Side-chain replacements in a nanobody directed at an FCP1 homology domain

This site on an FCP1 homology domain-containing protein from a Bacillota bacterium presents a mixed chemical problem. A binder must accommodate a helical surface where charged and nonpolar side chains sit together, as well as neighbouring strands that offer aromatic rings and backbone hydrogen bonds.

Target sequence: MPDKEKVLFIDIDGVLFGEYDGYYQLRPGVSSFFKWASRHFRTEFLTCWSWPRVQIFLESLYIDRRSLRLGYREWRNLKTDGINPESDDFYIVDDNLLVEEINQLKAWGMENRYLKVDKEGRDQLEHVKERIIRMEGIC

Starting nanobody: QVQLQESGGGLVQPGGSLRLSCAASGSTSLIDFTGWYRQPPGKQREWVATISKLGRIDYADSVKGRFAISRDNAKNTVYLQMNDLKPEDTAVYYCNALVQGRMSWGQGTQVTVSS

Predicted starting complex, target first:
């Protein structure tokens, strides 16, 4: 068994969707990204969307959340309120964290765990994957 | 190119009912994922209800038991039946829809609940 699995926190708006080629639309490679991530992470949605709404969305895309280990993280005022730096070994994928959230990551010494996505970029999920591969030394 | 048109808004007394419609045009593909949102005066747009093409449904707590979302795939139309309306339901109601990976918004329809 792996000794420890990391958590991949991921938003939906601006991350799975981008504003490119004149439309607000799903980025290429959502399903393949989750398949790749499931080999290395427990993936948890960290989003303004409710968990039932996320589940309905995933089903509408024919994504089997259980086989890909997709879960959900509750949070209150800041997304970082849902993260425990003593127990979570994580990356956070988001297009625009609040200044207060970035400052909290800095206070934890974990600013490099923020994988910022360009809302207007097309291949941003591939860039996130490449960045994680470099940081973790994985395939 | 998918265009969404809401209709069915209006002025109603508290306790009354309205039925909103959201018709999609510009594509023959079914709506994969759709929802209703509302923007009360002076407030941010908030989520109201969601329905998938598979018929899974969820509601915001503030409308559960009073509102019902449904869809007619033959007409590519989504409905919001609003019962037992309250003054706090006053808002511009918007639909959105995911069709072939693209998300579109309608122009909105005004609902006013006033005694």
């Amino acid at each position: 068994m792996p000794d420890k699995e990391k958590v991949l926190f991921i938003d939906i708006d601006g991350v799975l969707f981008g504003e490119y080629d004149g439309y607000y639309q799903l980025r290429p490679g959502v399903s393949s990204f989750f398949k790749w991530a499931s080999r290395h992470f427990r993936t948890e949605f960290l989003t303004c969307w409710s968990w039932p709404r996320v589940q309905i969305f995933l089903e509408s895309l024919y994504i089997d959340r259980r086989s890909l280990r997709l879960g959900y993280r509750e949070w209150r005022n800041l997304k970082t309120d849902g993260i425990n730096p003593e127990s979570d070994d994580f990356y956070i994928v988001d297009d625009n964290l609040l200044v207060e959230e970035i400052n909290q990551l800095k206070a934890w010494g974990m600013e490099n765990r923020y994988l910022k996505v360009d809302k207007e970029g097309r291949d941003q999920l591939e860039h996130v994957k490449e960045r994680i591969i470099r940081m973790e030394g994985i395939c | 190119q998918v265009q969404l048109q809401e209709s069915g808004g209006g002025l109603v007394q508290p306790g009354g009912s309205l039925r909103l419609s959201c018709a999609a045009s510009g594509s023959t593909s079914l709506i994969d994922f759709t929802g209703w949102y509302r923007q009360p005066p002076g407030k941010q747009r908030e989520w109201v209800a969601t329905i998938s093409k598979l018929g899974r449904i969820d509601y915001a707590d503030s409308v559960k038991g009073r509102f019902a979302i449904s869809r007619d795939n033959a007409k590519n139309t989504v409905y919001l039946q609003m019962n037992d309306l309250k003054p706090e339901d006053t808002a511009v109601y918007y639909c959105n829809a995911l069709v072939q990976g693209r998300m579109s918004w309608g122009q909105g329809t005004q609902v006013t609940v006033s005694s």

All structures and binding effects are computed rather than measured. Numbering is sequential along each chain and follows no antibody scheme. Each variant is compared with its parent sequence, the best design up to that point.

Calculations indicate that D to E at position 32, in CDR1, favors complex formation. D32 only grazes target S60, whereas E32 makes a backbone hydrogen bond to it, perhaps because the longer side chain lets the loop settle differently. E32 is carried forward.

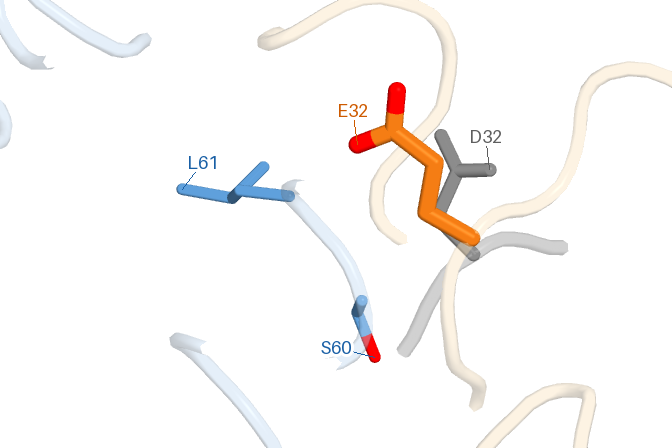
D to E at position 32 near target S60 and L61, with the old side chain gray, the new one orange and target residues blue. Only one of the repeated predictions is pictured each time, with dashes for its possible hydrogen bonds; the discussion ignores those that don't recur across predictions.

R to W at position 56, in CDR2, is a large predicted loss for binding. R56 lies against target I56 and forms a salt bridge with target E59. The bulky, neutral indole cannot reproduce that pairing, and the variant has no reliable docked structure. R56 stays.

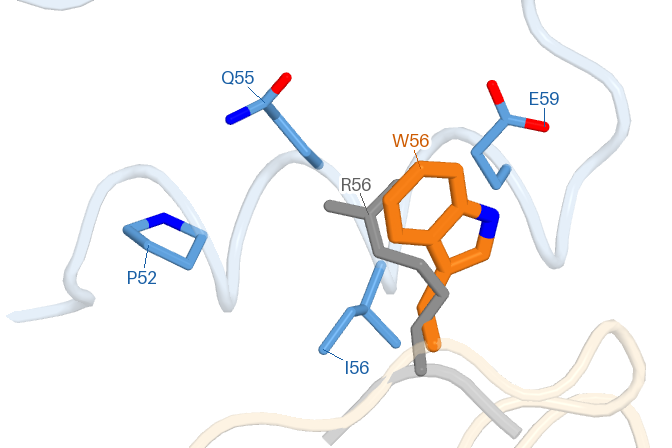
R to W at position 56, with target P52, Q55, I56 and E59.

L to F at position 98, in CDR3, greatly boosts modelled binding. Leucine contacts only target F17, while phenylalanine also reaches target L26, S60 and L61, probably filling a largely nonpolar space between strands and helix. Binder E32 also gains a hydrogen bond to target Y62. F98 joins the parent sequence.

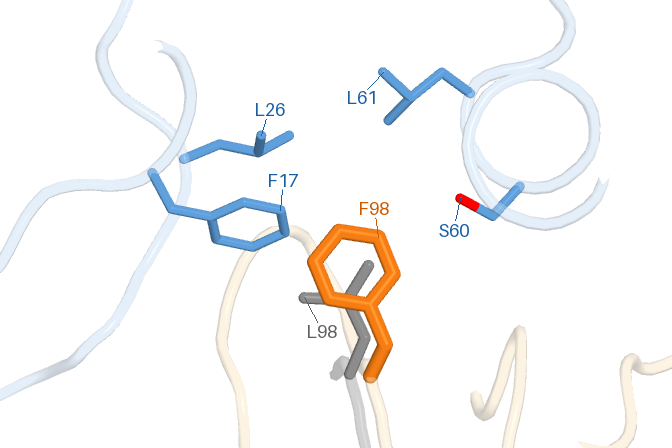
L to F at position 98, with target F17, L26, S60 and L61.

E to V at position 32 pushes predicted binding sharply downward. Valine still touches target S60 but gives up both packing and hydrogen bonding with target Y62, suggesting that a short, nonpolar side chain serves poorly here. Binder S52 also loses its contacts. E32 is retained.

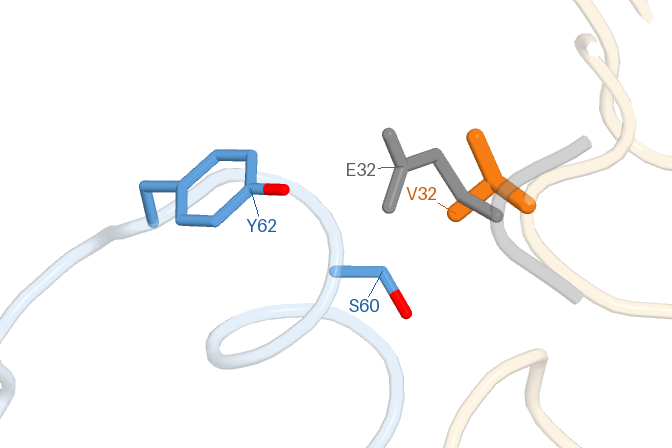
E to V at position 32, with target S60 and Y62.

With G to D at position 101, in CDR3, binding is expected to be far looser. G101 shares a backbone hydrogen bond with target L26, and the variant cannot be placed with confidence. A carboxylate may be costly beside this nonpolar residue, and the replacement is dropped.

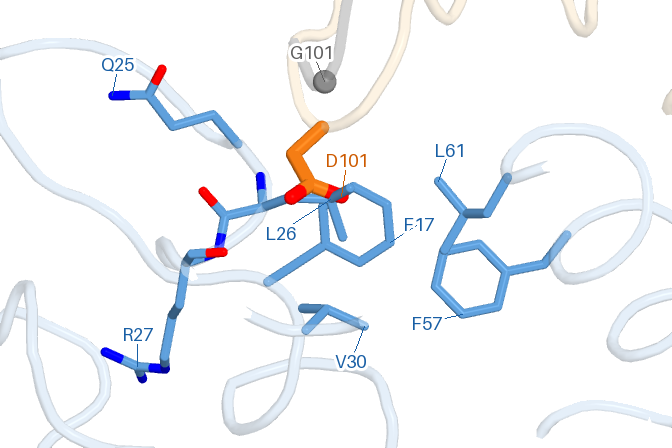
G to D at position 101, overlaid on the parent pose, with target residues including F17, Q25, L26 and L61.

Calculations indicate that E to P at position 32, together with S to Y at position 52 in CDR2, strongly disfavors complex formation. In the parent, these residues hydrogen bond to target Y62 and E59, respectively. No dependable pose emerges, and either proline's rigidity or tyrosine's bulk could be responsible. Neither is kept.

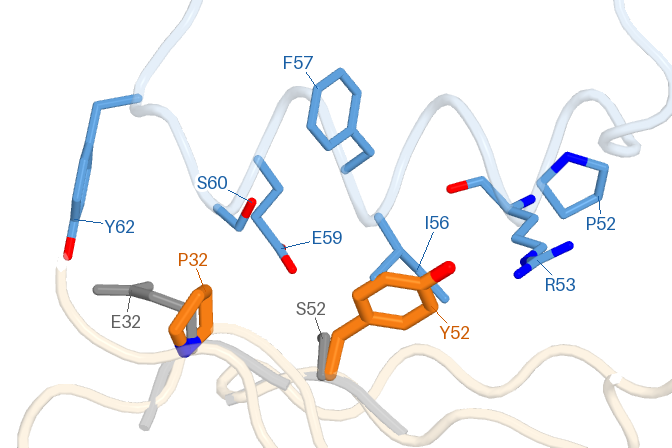
E to P at position 32 and S to Y at position 52, overlaid on the parent pose near target I56, E59, S60 and Y62.

R to Y at position 56 with D to E at position 58, both in CDR2, is a large computed loss. Tyrosine removes the charge that pairs with target E59, while glutamate lengthens a residue that hydrogen bonds to target S50 and the target R53 backbone. The resulting contacts are uncertain and the effects cannot be separated. The parent sequence stands.

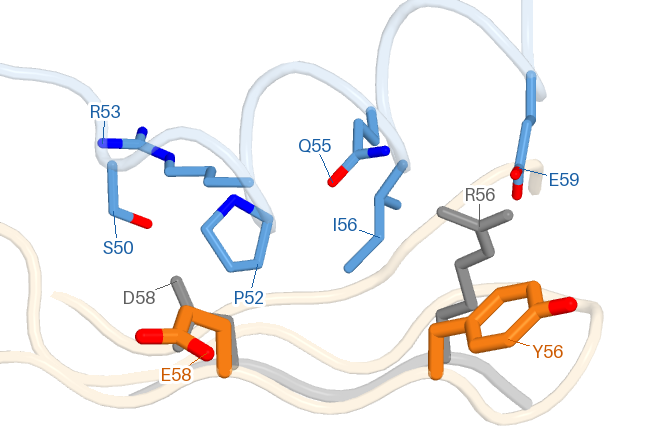
R to Y at position 56 and D to E at position 58, with target S50, P52, R53 and E59.

S to G at position 52 with G to N at position 101 raises predicted binding. G52 gives up the hydrogen bond to target E59 and most contact with target I56. N101 keeps the backbone bond to target L26 and adds packing against it. Binder R56 gains contacts with target P52 and Q55, possibly because glycine allows CDR2 to adjust. Both replacements are carried forward, although this comparison isolates neither.

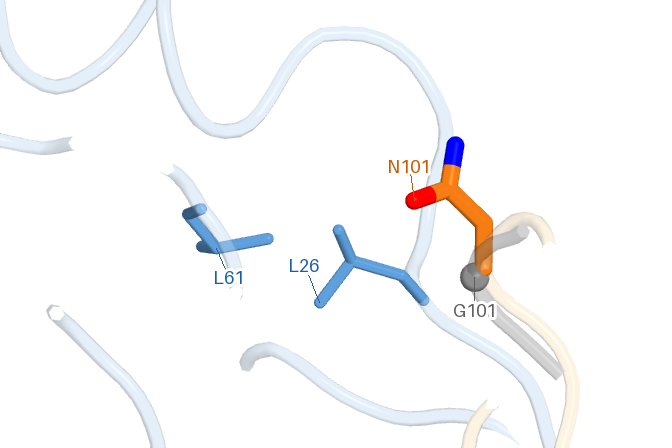
G to N at position 101, with target L26 and L61.

E to D at position 32 moves computed binding downward. The shorter acid touches target S60 but no longer reaches target Y62, and a new hydrogen bond from binder K53 to that tyrosine apparently does not compensate. E32 stays.

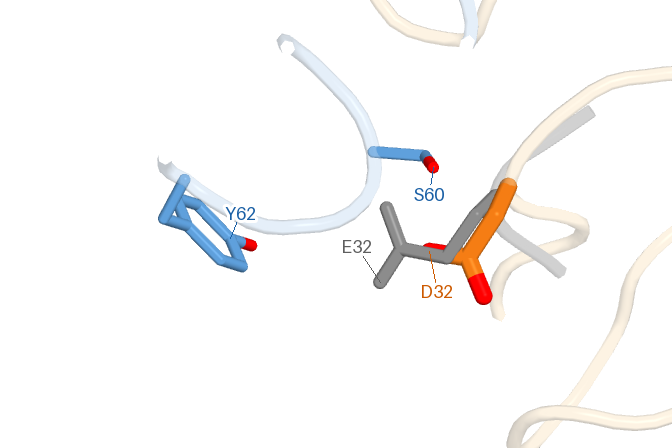
E to D at position 32, with target S60 and Y62.

With T to S at position 50, in CDR2, the complex is predicted to be looser. Threonine rests against target I56, which serine scarcely reaches, so the missing methyl group probably supplies useful nonpolar contact. T50 is retained.

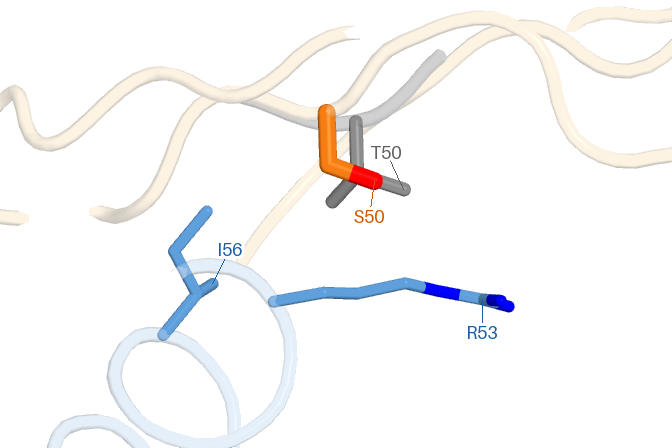
T to S at position 50, with target R53 and I56.

In the calculations, E to D at position 32 with G to S at position 52 strongly disfavors the complex. Serine regains packing on target I56, but D32 loses target Y62 and binder R56 loses its hydrogen bond to target Q55. The penalty exceeds that of D32 alone, suggesting that glycine suits position 52 better. Both replacements are discarded.

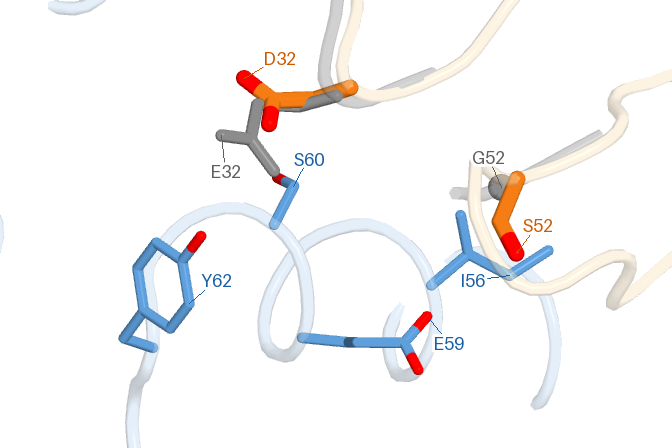
E to D at position 32 and G to S at position 52, with target I56, E59, S60 and Y62.

E to K at position 32 with R to I at position 56 is roughly neutral for predicted binding. Lysine exchanges the target Y62 contacts for a hydrogen bond to the target S60 backbone. Isoleucine keeps packing against target P52 and I56 without arginine's polar bonds. The salt bridge thus appears dispensable in this combination, although opposing effects may cancel. The parent sequence is unchanged.

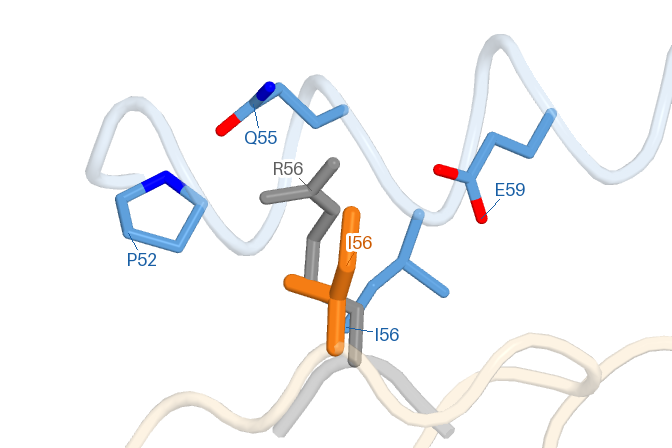
R to I at position 56, with target P52, Q55, I56 and E59.

D to E at position 58 with N to F at position 101 greatly reduces modelled binding. F101 preserves the target L26 contacts and adds target L61, but E58 loses the hydrogen bonds to target S50 and R53. Binder E32 also parts from target Y62. The lost polar contacts may outweigh the added packing, and neither replacement is kept.

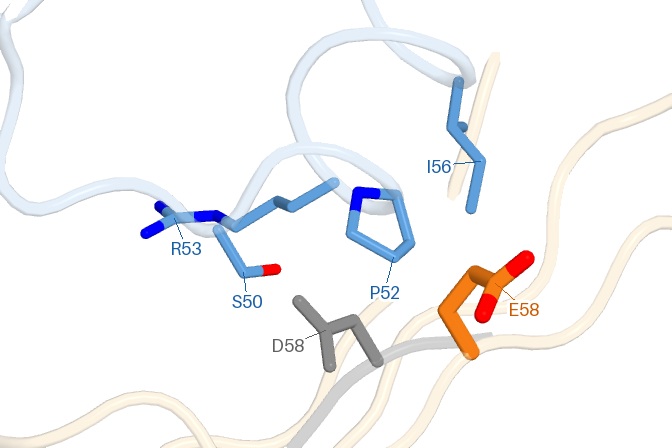
D to E at position 58, with target S50, P52, R53 and I56.

E to R at position 32 leaves predicted binding about where it was. Arginine gives up target Y62 but hydrogen bonds to the target S60 backbone and touches target L61. Length and hydrogen bonding therefore seem to matter more here than the sign of the charge. E32 remains.

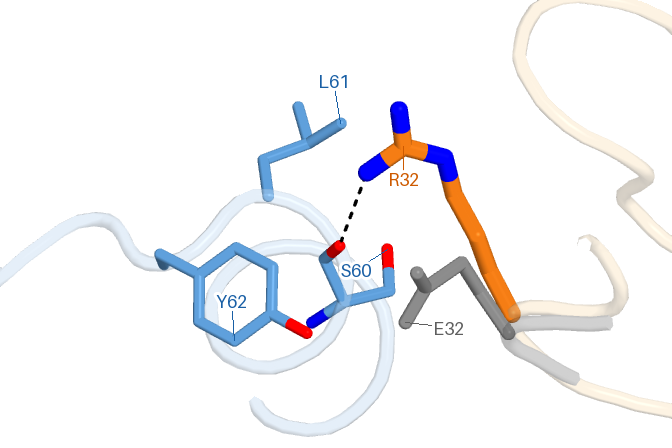
E to R at position 32, with target S60, L61 and Y62.

With E to D at position 32 and R to Y at position 56, much looser binding is expected. D32 again falls short of target Y62. Y56 lies against target I56 and E59 but lacks the salt bridge and the hydrogen bond to target Q55. Since D32 alone costs less, tyrosine probably adds to the penalty. The parent sequence stands.

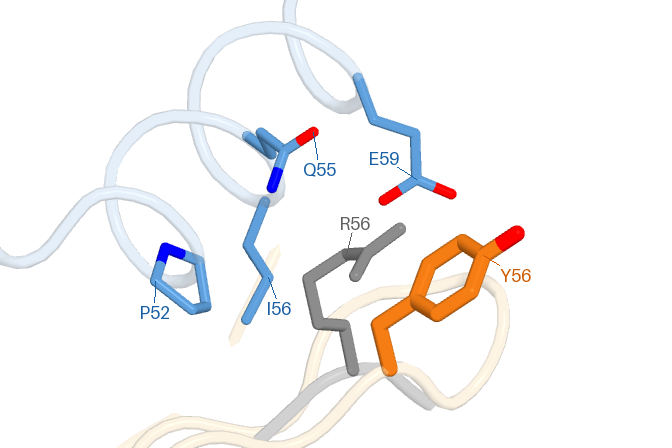
R to Y at position 56, with target P52, Q55, I56 and E59.

Calculations indicate that D to E at position 58 alone strongly disfavors complex formation. E58 contacts target P52 and I56 but forfeits the hydrogen bonds to target S50 and the target R53 backbone. With charge unchanged, the extra methylene probably misplaces the carboxylate, which could also account for both earlier variants containing E58. D58 stays.

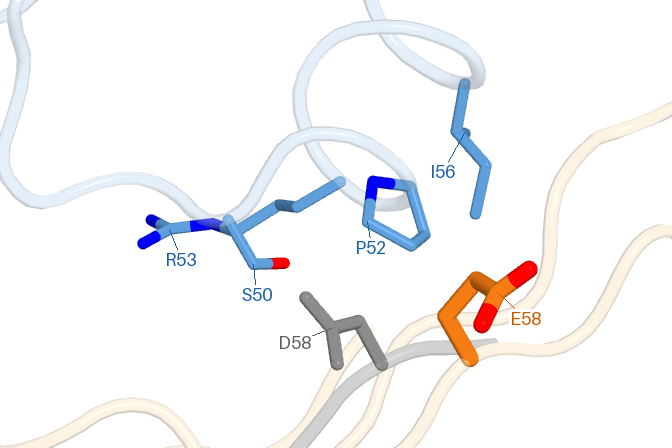
D to E at position 58, beside target S50, P52, R53 and I56.

N to G at position 101 makes little difference to predicted binding. Glycine loses the packing on target L26 but keeps the backbone bond, and binder F98 picks up contact with that leucine. This points to G52 as the main source of the earlier paired gain. N101 is retained.

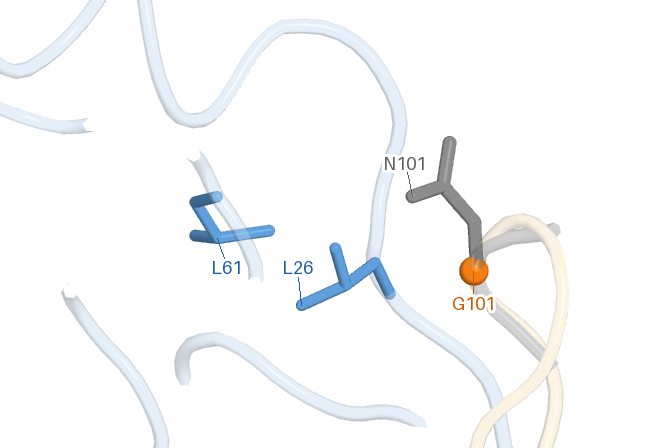
N to G at position 101, with target L26 and L61.

The best design overall carries D to E at position 32, S to G at position 52, L to F at position 98 and G to N at position 101. Its interface is modelled with confidence, and it is predicted to bind far better than the starting nanobody.

Final sequence: QVQLQESGGGLVQPGGSLRLSCAASGSTSLIEFTGWYRQPPGKQREWVATIGKLGRIDYADSVKGRFAISRDNAKNTVYLQMNDLKPEDTAVYYCNAFVQNRMSWGQGTQVTVSS

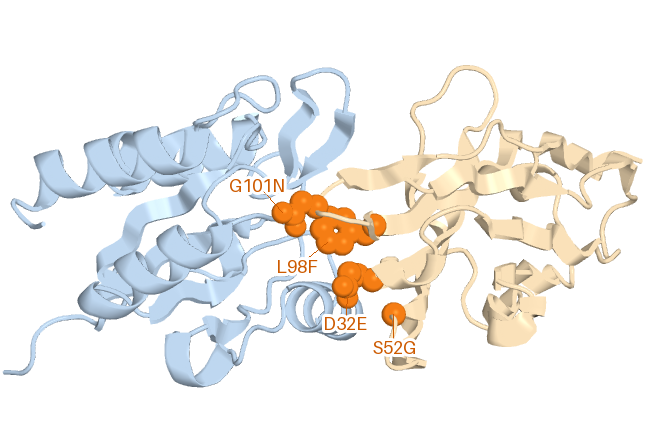
The final complex, with the target pale blue, the binder pale orange and side chains that differ from the start as orange spheres.

The predictions favor a binder that spans the target's strands and helix with phenylalanine at position 98 and offers a long, hydrogen-bonding side chain at position 32, of either charge. In CDR2 they favor threonine at 50 against target I56, glycine at 52 and aspartate at 58 for target S50 and R53. Arginine suits position 56, although isoleucine is tolerated alongside K32. In CDR3, glycine or asparagine at 101 maintains the backbone bond to target L26. Binder M103 makes a similar bond to target Y24, and framework Y37 and W47 meet target R53, though these positions are untested. The predictions argue against valine or aspartate at 32, serine at 50, aromatic rings at 56, glutamate at 58 and aspartate at 101.